# Fitting a minibinder to a helix and strand edge of a DUF4286 protein

The site on this DUF4286 family protein, from a Bdellovibrionales bacterium, posed a mixed chemical problem. A helix offered small hydrophobic patches among acidic side chains, while the strand beside it offered exposed backbone groups and nearby lysines. A binder had to cover the nonpolar surface while leaving the polar groups paired or in water.

Target sequence: MIIYEVNLTVVQTRSEEFVAWLNDHIGEMLQFPGFRSAKLCHVKVGPEVKTNSQSYTVHYLIQDQAALDSYLETHAARMRSEGIKLFGGDFSASRRVLSQLLFLPD

Starting minibinder, 93 residues: MIRIELPFPLNRRDRRNSRLYRRLYRRFRRALDSAAGIARLAREARRRGGDPEYYRVVFRLLVRYAQRNDIAIFYRPGSGPRPALIIELDIDD

A model of the two together, with the target as the first chain:
Amino acid sequence: MIIYEVNLTVVQTRSEEFVAWLNDHIGEMLQFPGFRSAKLCHVKVGPEVKTNSQSYTVHYLIQDQAALDSYLETHAARMRSEGIKLFGGDFSASRRVLSQLLFLPD
Amino acid sequence: MIRIELPFPLNRRDRRNSRLYRRLYRRFRRALDSAAGIARLAREARRRGGDPEYYRVVFRLLVRYAQRNDIAIFYRPGSGPRPALIIELDIDD
């Protein structure tokens, strides 16, 4: 299992609209092959946190690197353009890919 | 844990729902600061099944609670024959 991490910051005045869109967007992402689940977190502290903004992190749990590579090749440009079309300069995004070395059950 | 199943695909035409949002906010205003109140709101959303605009408004209220209380939101696809999104919040009710 790997984690596709998407970090998002949005201007405060659009944050509720953005989260509603993000919920729909996460639902679409989970329809891709090998995407198993997602976690949405609000970011309270971090270098991306700005005045008059809200920051979020999504962790997509993906079966393997091949599934992520398929998404990046065939769908990612379209999926990324959806947010840019609606929010433009009012949000920013950054991405990482993680391997989970240790998982502690709840 | 509060579990909500939403029909998929989700509708993005929520611009006209400020009246519904204000009505639900007023109705559940005091309950929005408690786990029991949020659980009740989630049950109301389930009983209104098939109305994606209602779910969106309820979800906006749930997100406000989750952010205030440092609660993560978990998502997985539904296992049924129709596309669905399962949303789970780690709240004791």

At the start, binder Ile73 and Tyr75 made backbone hydrogen bonds to target Leu40 and Ala38. On the binder's third helix, Phe59 and Val63 covered target Val19, while binder Arg56 and Arg60 formed salt bridges with target Asp24 and Glu16.

All structures and binding outcomes here were computational estimates, and none was measured. Each variant was made from the best binder so far, called the template, and compared with it.

## Variant 1: L10V, D14F, Q67I, F74D

This variant was predicted to bind better and became the template. In a binder loop, Asp14 had lacked a steady partner, whereas Phe14 lay against target Glu17, Ala20 and Trp21. On the binder's pairing strand, Asp74 kept the old contact with target Lys39 and added a salt bridge. Both mutations plausibly helped, one by covering nonpolar surface and the other by matching a charge. Binder Ile67 stayed on target His42 but gave up glutamine's hydrogen bond to target Tyr56, and binder Val10 made no lasting contact.

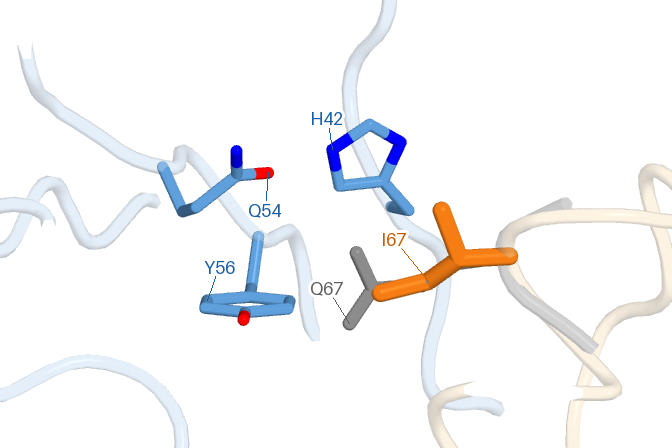
Q67I near target His42, Gln54 and Tyr56, with the old side chain gray, the new one orange and target residues blue. Dashes in these pictures mark polar contacts in a single prediction; the discussion ignores those that don't recur across predictions.

## Variant 2: Y75F, P81R, P83F

Predicted binding was far worse, and the binder could not be placed reliably. Its Tyr75 had rested on target Ile26, Ala38 and Leu40 and hydrogen-bonded to target Asn23, while the two prolines had made little or no contact. Losing the hydroxyl may have mattered, but replacing prolines could also have altered the backbone.

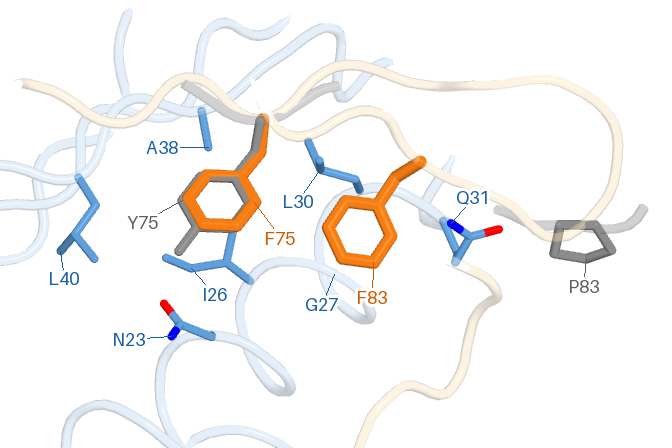
Y75F and P83F, with target Asn23, Ile26, Gln31 and Leu40.

## Variant 3: F59L, I73V, Y75F

These three smaller side chains gave a design predicted to bind worse. Binder Leu59 reached target Asn23 but no longer target Val19. Binder Val73 kept its backbone bond to target Leu40 without the packing, and binder Phe75 lost the hydrogen bond to target Asn23. Strand pairing survived, suggesting that side-chain fit also counted.

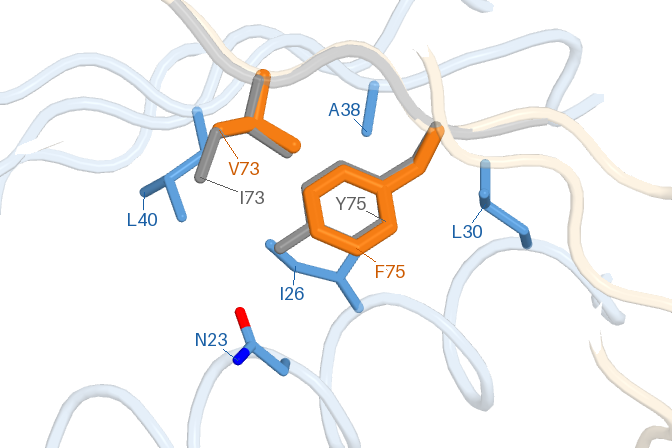
Y75F and I73V beside target Asn23, Ala38 and Leu40.

## Variant 4: Y21R, V63Y, R64N

The variant was predicted to bind far worse. Target Glu16 lost a hydrogen bond from binder Tyr21 and a salt bridge from binder Arg64. The new Tyr63 reached target Val19, Asn23 and Leu40, but binder Phe59 left target Val19 and binder Arg56 lost its salt bridge. The larger ring may have displaced its helix.

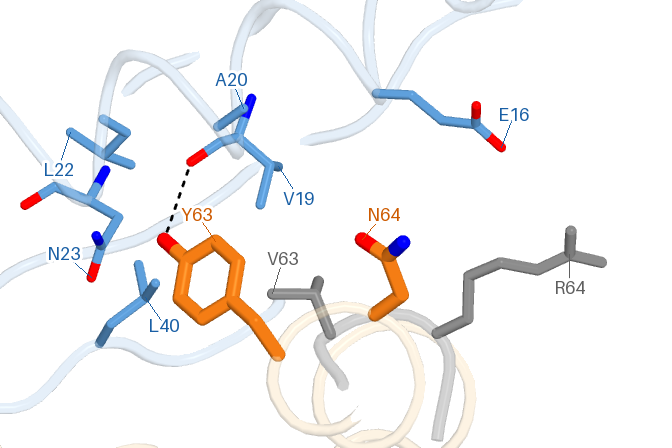
V63Y and R64N, with target Glu16, Val19, Asn23 and Leu40.

## Variant 5: Y21E, R60N, R76I

Predicted binding fell sharply, with no dependable model of the complex. Binder Tyr21 and Arg60 had both engaged target Glu16, whereas binder Arg76 had only grazed the surface. Removing a positive partner and adding a carboxylate near that glutamate was probably unfavorable.

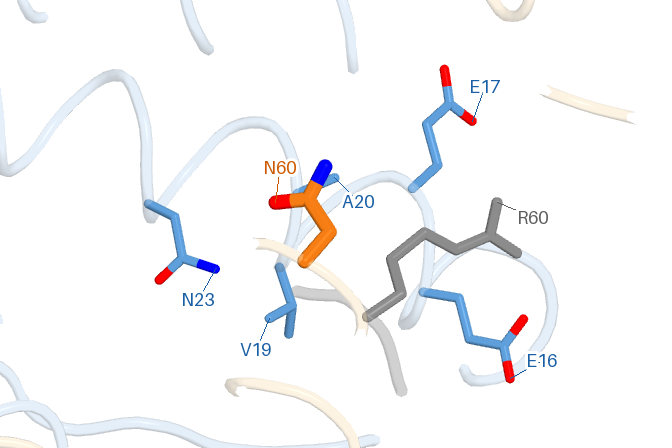
R60N near target Glu16, Val19 and Ala20.

## Variant 6: R16F, Y21F, E44R

Predicted to bind better, this variant became the template. In the binder loop, Phe16 replaced an unengaged arginine and covered target Glu16, Glu17 and Ala20. Binder Phe21 traded a hydrogen bond for packing against target Glu16, and binder Phe14 now also reached target Leu86. The acidic helix apparently accepted rings against its alanine and the carbon stems of its glutamates. Binder Arg44 stayed out of contact.

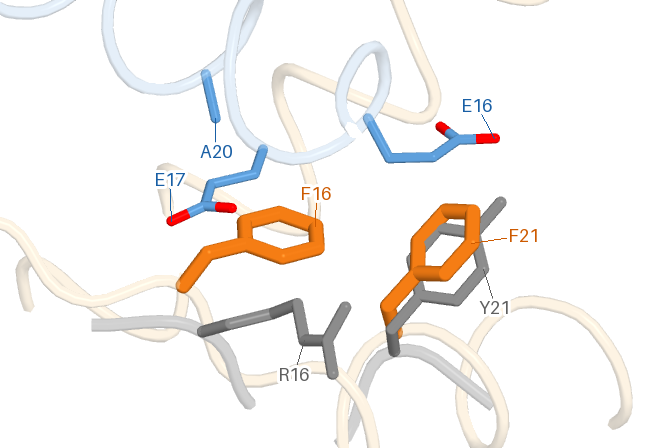
R16F and Y21F, with target Glu16, Glu17 and Ala20.

## Variant 7: F16M, F59N, R60K, I73Q

This combination was predicted to bind far worse and yielded no trustworthy placement. Binder Phe59 and Ile73 had covered target Val19 and Leu40, hydrophobic partners that likely suited polar amides poorly. The binder also lost its Phe16 ring, although Lys60 preserved the charge that had paired with target Glu16.

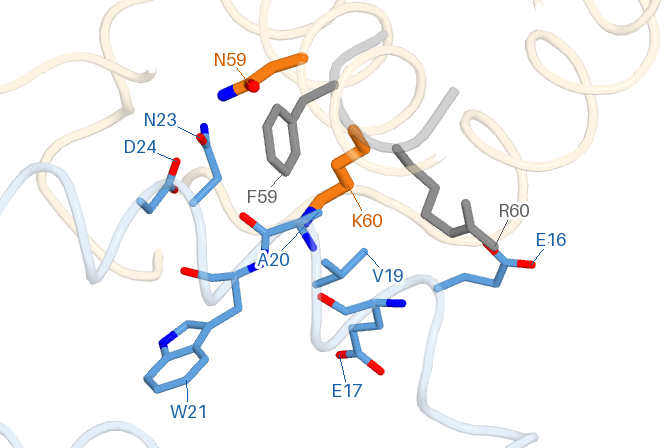
R60K and F59N laid onto the earlier design's pose, near target Glu16, Val19 and Asn23.

## Variant 8: F14M, Y55N, R56N, P77I

A large loss of predicted binding followed. Binder Met14 kept none of the ring's packing around target Trp21, and binder Asn56 could not replace the salt bridge to target Asp24. Binder position 55 remained unengaged. New packing between binder Ile77 and target Leu30 apparently did not compensate.

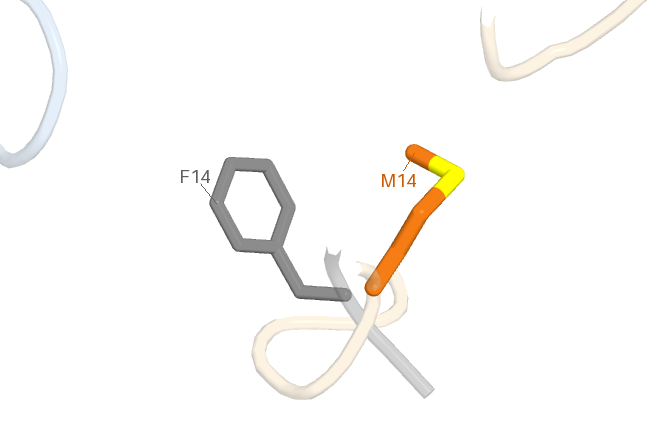
F14M, with the old binder laid onto the new pose and no target residue close enough to draw.

## Variant 9: A35P, Y75F, P83F

The design was predicted to bind far worse, and its position on the target was uncertain. As in variant 2, it lacked the hydroxyl that had bonded to target Asn23. Binder Ala35 had made no steady contact, but a proline there could have disrupted the second helix.

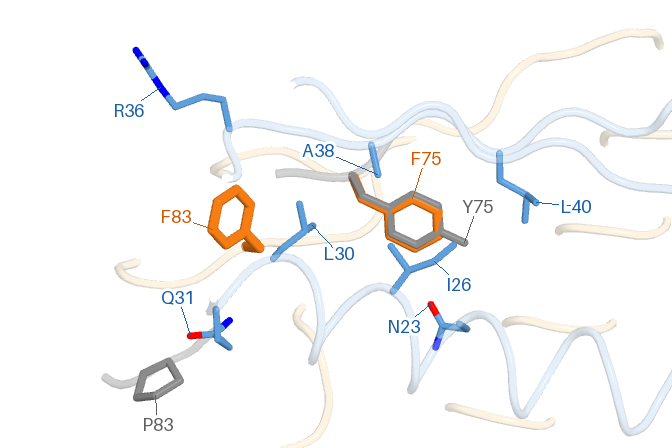
Y75F and P83F, with target Asn23, Ile26, Leu30 and Gln31.

## Variant 10: F21M, R76A, P83I

Modelled binding was much worse, and the binder shifted. Its Ile83 met target Leu30 and its Ala76 only brushed target Ser37, while its Met21 lost the contact with target Glu16. Binder Phe14 and Phe16 both came off target Glu17, so disturbance of the aromatic group was a plausible cause.

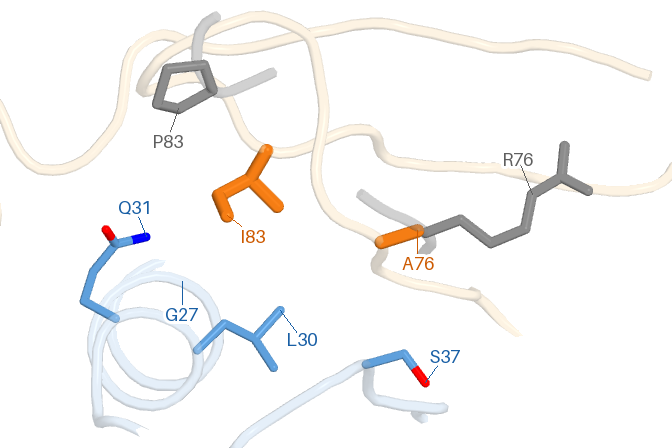
P83I and R76A near target Leu30 and Ser37, with the old binder laid onto the new pose.

## Variant 11: D33R, N69Y, Y75F, L85V

This set was predicted to bind worse. Binder positions 33 and 69 stayed unengaged, and binder Val85 kept leucine's contact with target Gly27. Binder Phe75 retained its packing and backbone bond, leaving the missing hydrogen bond to target Asn23 as the most visible explanation.

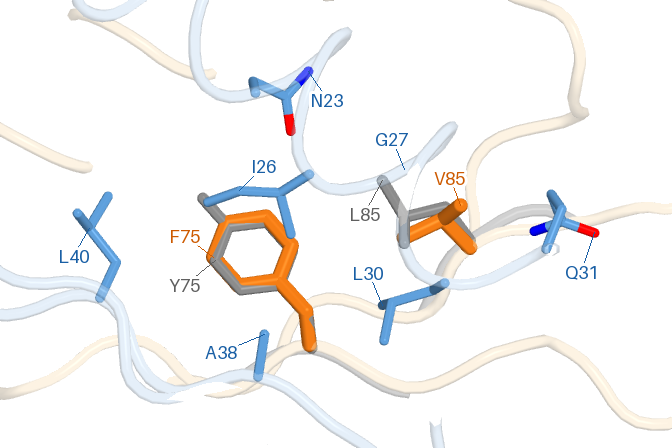
Y75F and L85V beside target Asn23, Ile26 and Gly27.

## Variant 12: F14W, F59L, D74E

Together, these mutations worsened predicted binding. Binder Trp14 still covered target Ala20, Trp21 and Leu86 but exchanged target Glu17 for Asp24. Binder Leu59 again missed target Val19, and binder Glu74 touched target Lys39 without a salt bridge. Shape and length seemed to matter even within a chemical class.

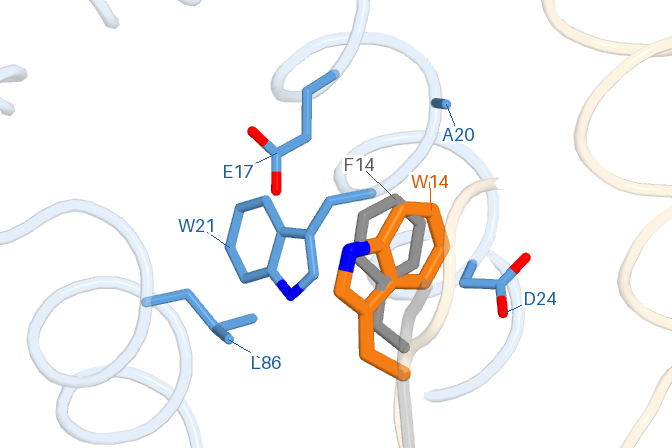
F14W among target Glu17, Ala20, Trp21, Asp24 and Leu86.

## Variant 13: F8N, F14R, D70N

The variant was predicted to bind much worse. Binder Arg14 found no steady partner despite the target's acidic helix, supporting a need for a ring there. Binder Asn8 exchanged packing on target Asp24, Gly27 and Glu28 for a hydrogen bond to target Gln31. Neutral Asn70 on the binder offered target Lys44 a hydrogen bond in place of a salt bridge.

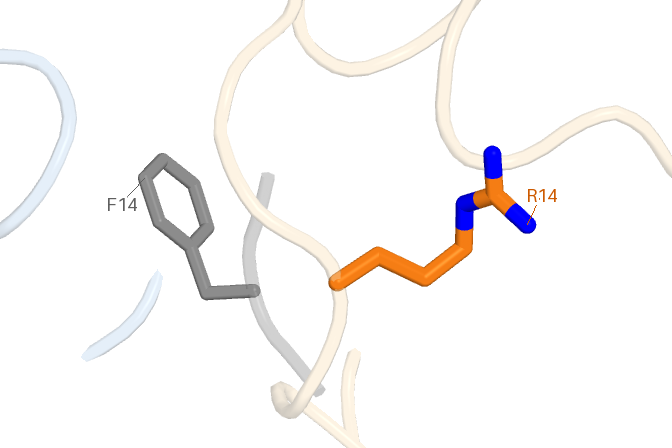
F14R, with the old binder laid onto the new pose and no target residue within drawing distance.

## Variant 14: P7I, P83F, L85V

These mutations gave a design predicted to bind better, which became the template. On the binder's third strand, Phe83 lay on target Asn23 and Gly27, while Val85 withdrew from that glycine. Lacking a side chain, glycine probably left room for the ring. Binder Ile7 made no steady contact, but its neighbors rearranged: binder Phe8 left target Gly27 and Glu28, binder Val10 met target Glu28 and Gln31, and binder Asn11 hydrogen-bonded to target Asp24. P83F had also appeared in two rejected variants, so the accompanying mutations mattered.

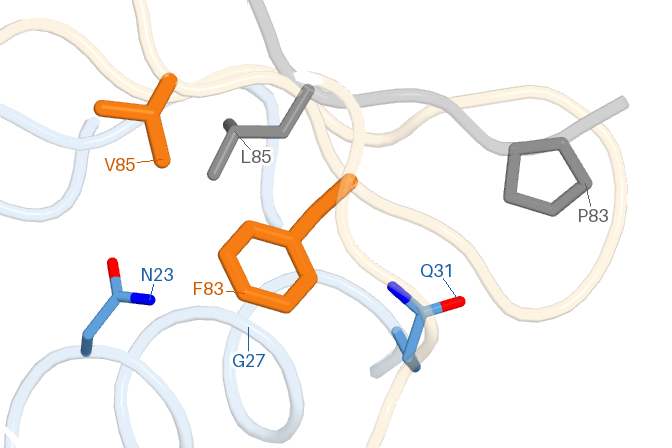
P83F and L85V near target Asn23, Gly27 and Gln31, with the old binder laid onto the new pose.

## Variant 15: A72S, Y75F, I87V

Predicted binding dropped steeply. Binder Ser72 added a hydrogen bond to target Lys39, and binder position 87 stayed out of contact. Binder Phe75 lost the bond to target Asn23, and binder Phe14 slipped off target Leu86. These modest changes did not fully explain so large a drop.

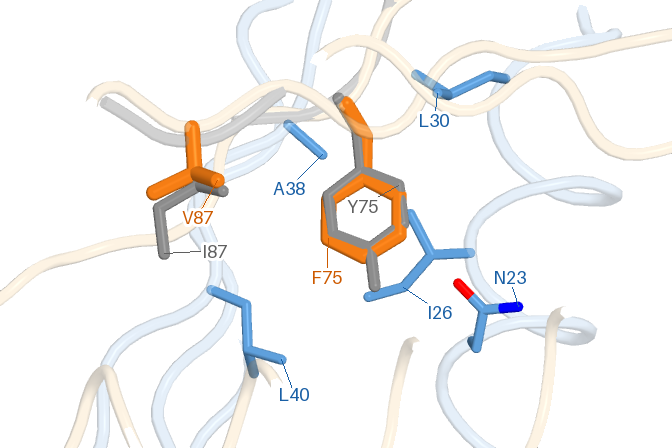
Y75F and I87V, with target Asn23, Ile26, Ala38 and Leu40.

## Variant 16: F8I, R60M, Y75F

This design was predicted to bind worse. Binder Ile8, like the ring before it, only skimmed target Asn23, while binder Met60 gained packing on target Glu16 and Val19. That gain may have been outweighed by lost hydrogen bonds from binder positions 75 and 11 to target Asn23 and Asp24.

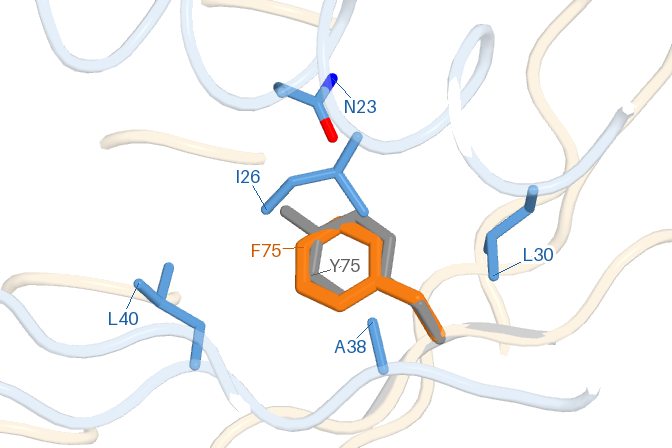
Y75F near target Asn23, Ile26 and Leu40.

## Variant 17: S18R, R60M, Y75F

The prediction was for worse binding. Binder Arg18 gained a salt bridge to target Glu17 but approached the like charge of target Arg14. Binder Met60 packed as in variant 16, and the hydrogen bond to target Asn23 was again absent. Binder Arg12 also lost its salt bridge to target Glu28, leaving several possible causes.

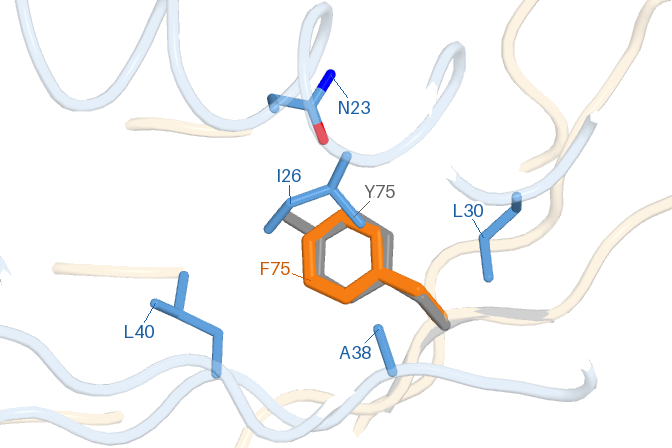
Y75F, with target Asn23, Leu30 and Ala38.

## Variant 18: F8K, N11Q, F21S

The variant was predicted to bind far worse. Binder Lys8 formed a salt bridge with target Asp24, but binder Gln11 lost asparagine's hydrogen bond to it. Binder Ser21 no longer covered target Glu16, which paired with binder Arg60 instead. The added charge pairs apparently could not replace the ring and the shorter amide.

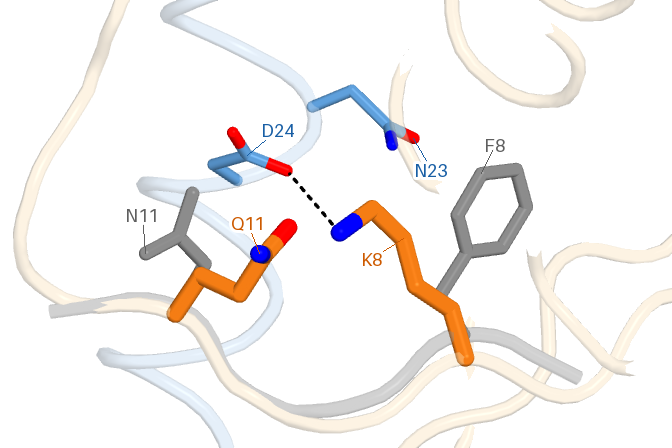
N11Q and F8K beside target Asn23 and Asp24.

## Variant 19: V10L, V63W, R76F

Predicted binding was far worse. Binder Leu10 extended to target Gly27, binder Trp63 to target Leu40 and Tyr56, and binder Phe76 settled on target Ser37. However, binder Arg12 lost its salt bridge to target Glu28. As in variant 4, a large ring at binder position 63 may have strained the fit.

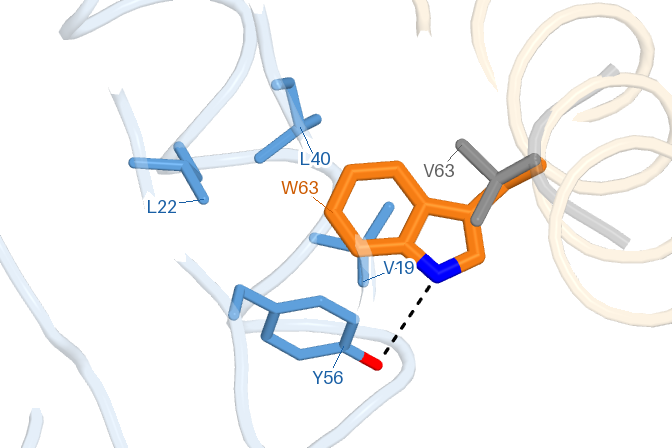
V63W among target Val19, Leu22, Leu40 and Tyr56.

## The final template

Variant 14 was the best overall and was predicted to bind far better than the start, with a confidently modelled interface. It carried P7I, L10V, D14F, R16F, Y21F, E44R, Q67I, F74D, P83F and L85V.

Final sequence: MIRIELIFPVNRRFRFNSRLFRRLYRRFRRALDSAAGIARLARRARRRGGDPEYYRVVFRLLVRYAIRNDIAIDYRPGSGPRFAVIIELDIDD

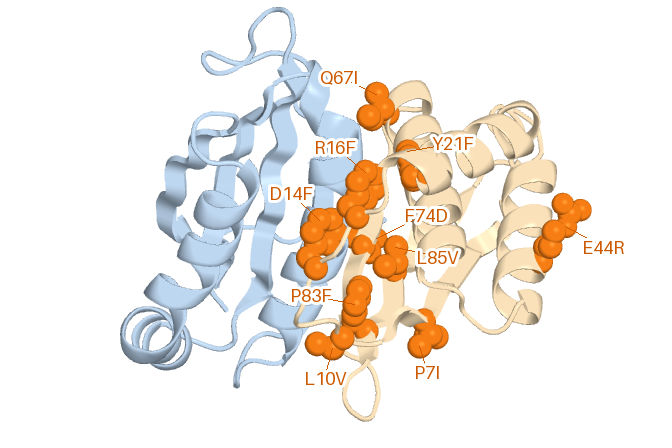
The final complex, with the target pale blue, the binder pale orange and side chains that differ from the start as orange spheres.

## What this target wants from a binder

The predictions favored aromatic cover along the target helix: phenylalanines at binder positions 14, 16 and 21 over target Glu16, Glu17, Ala20 and Trp21, binder Phe83 over target Gly27, and binder Phe59 with a compact Val63 over target Val19. At the strand edge, they favored binder Ile73 and Tyr75 pairing with the backbone of target Leu40 and Ala38, with the tyrosine hydroxyl reaching target Asn23. Around this core, binder Asn11 and Arg56 engaged target Asp24, while binder Arg12, Asp70 and Asp74 paired with target Glu28, Lys44 and Lys39, respectively.

The predictions disfavored designs that removed the rings at binder positions 14, 16, 21 or 59, put a bulky ring at 63, or gained new contacts at the cost of established ones. Every variant containing Y75F was predicted to bind worse than its template. Because mutations always came in groups, each of these single-position preferences remained an inference.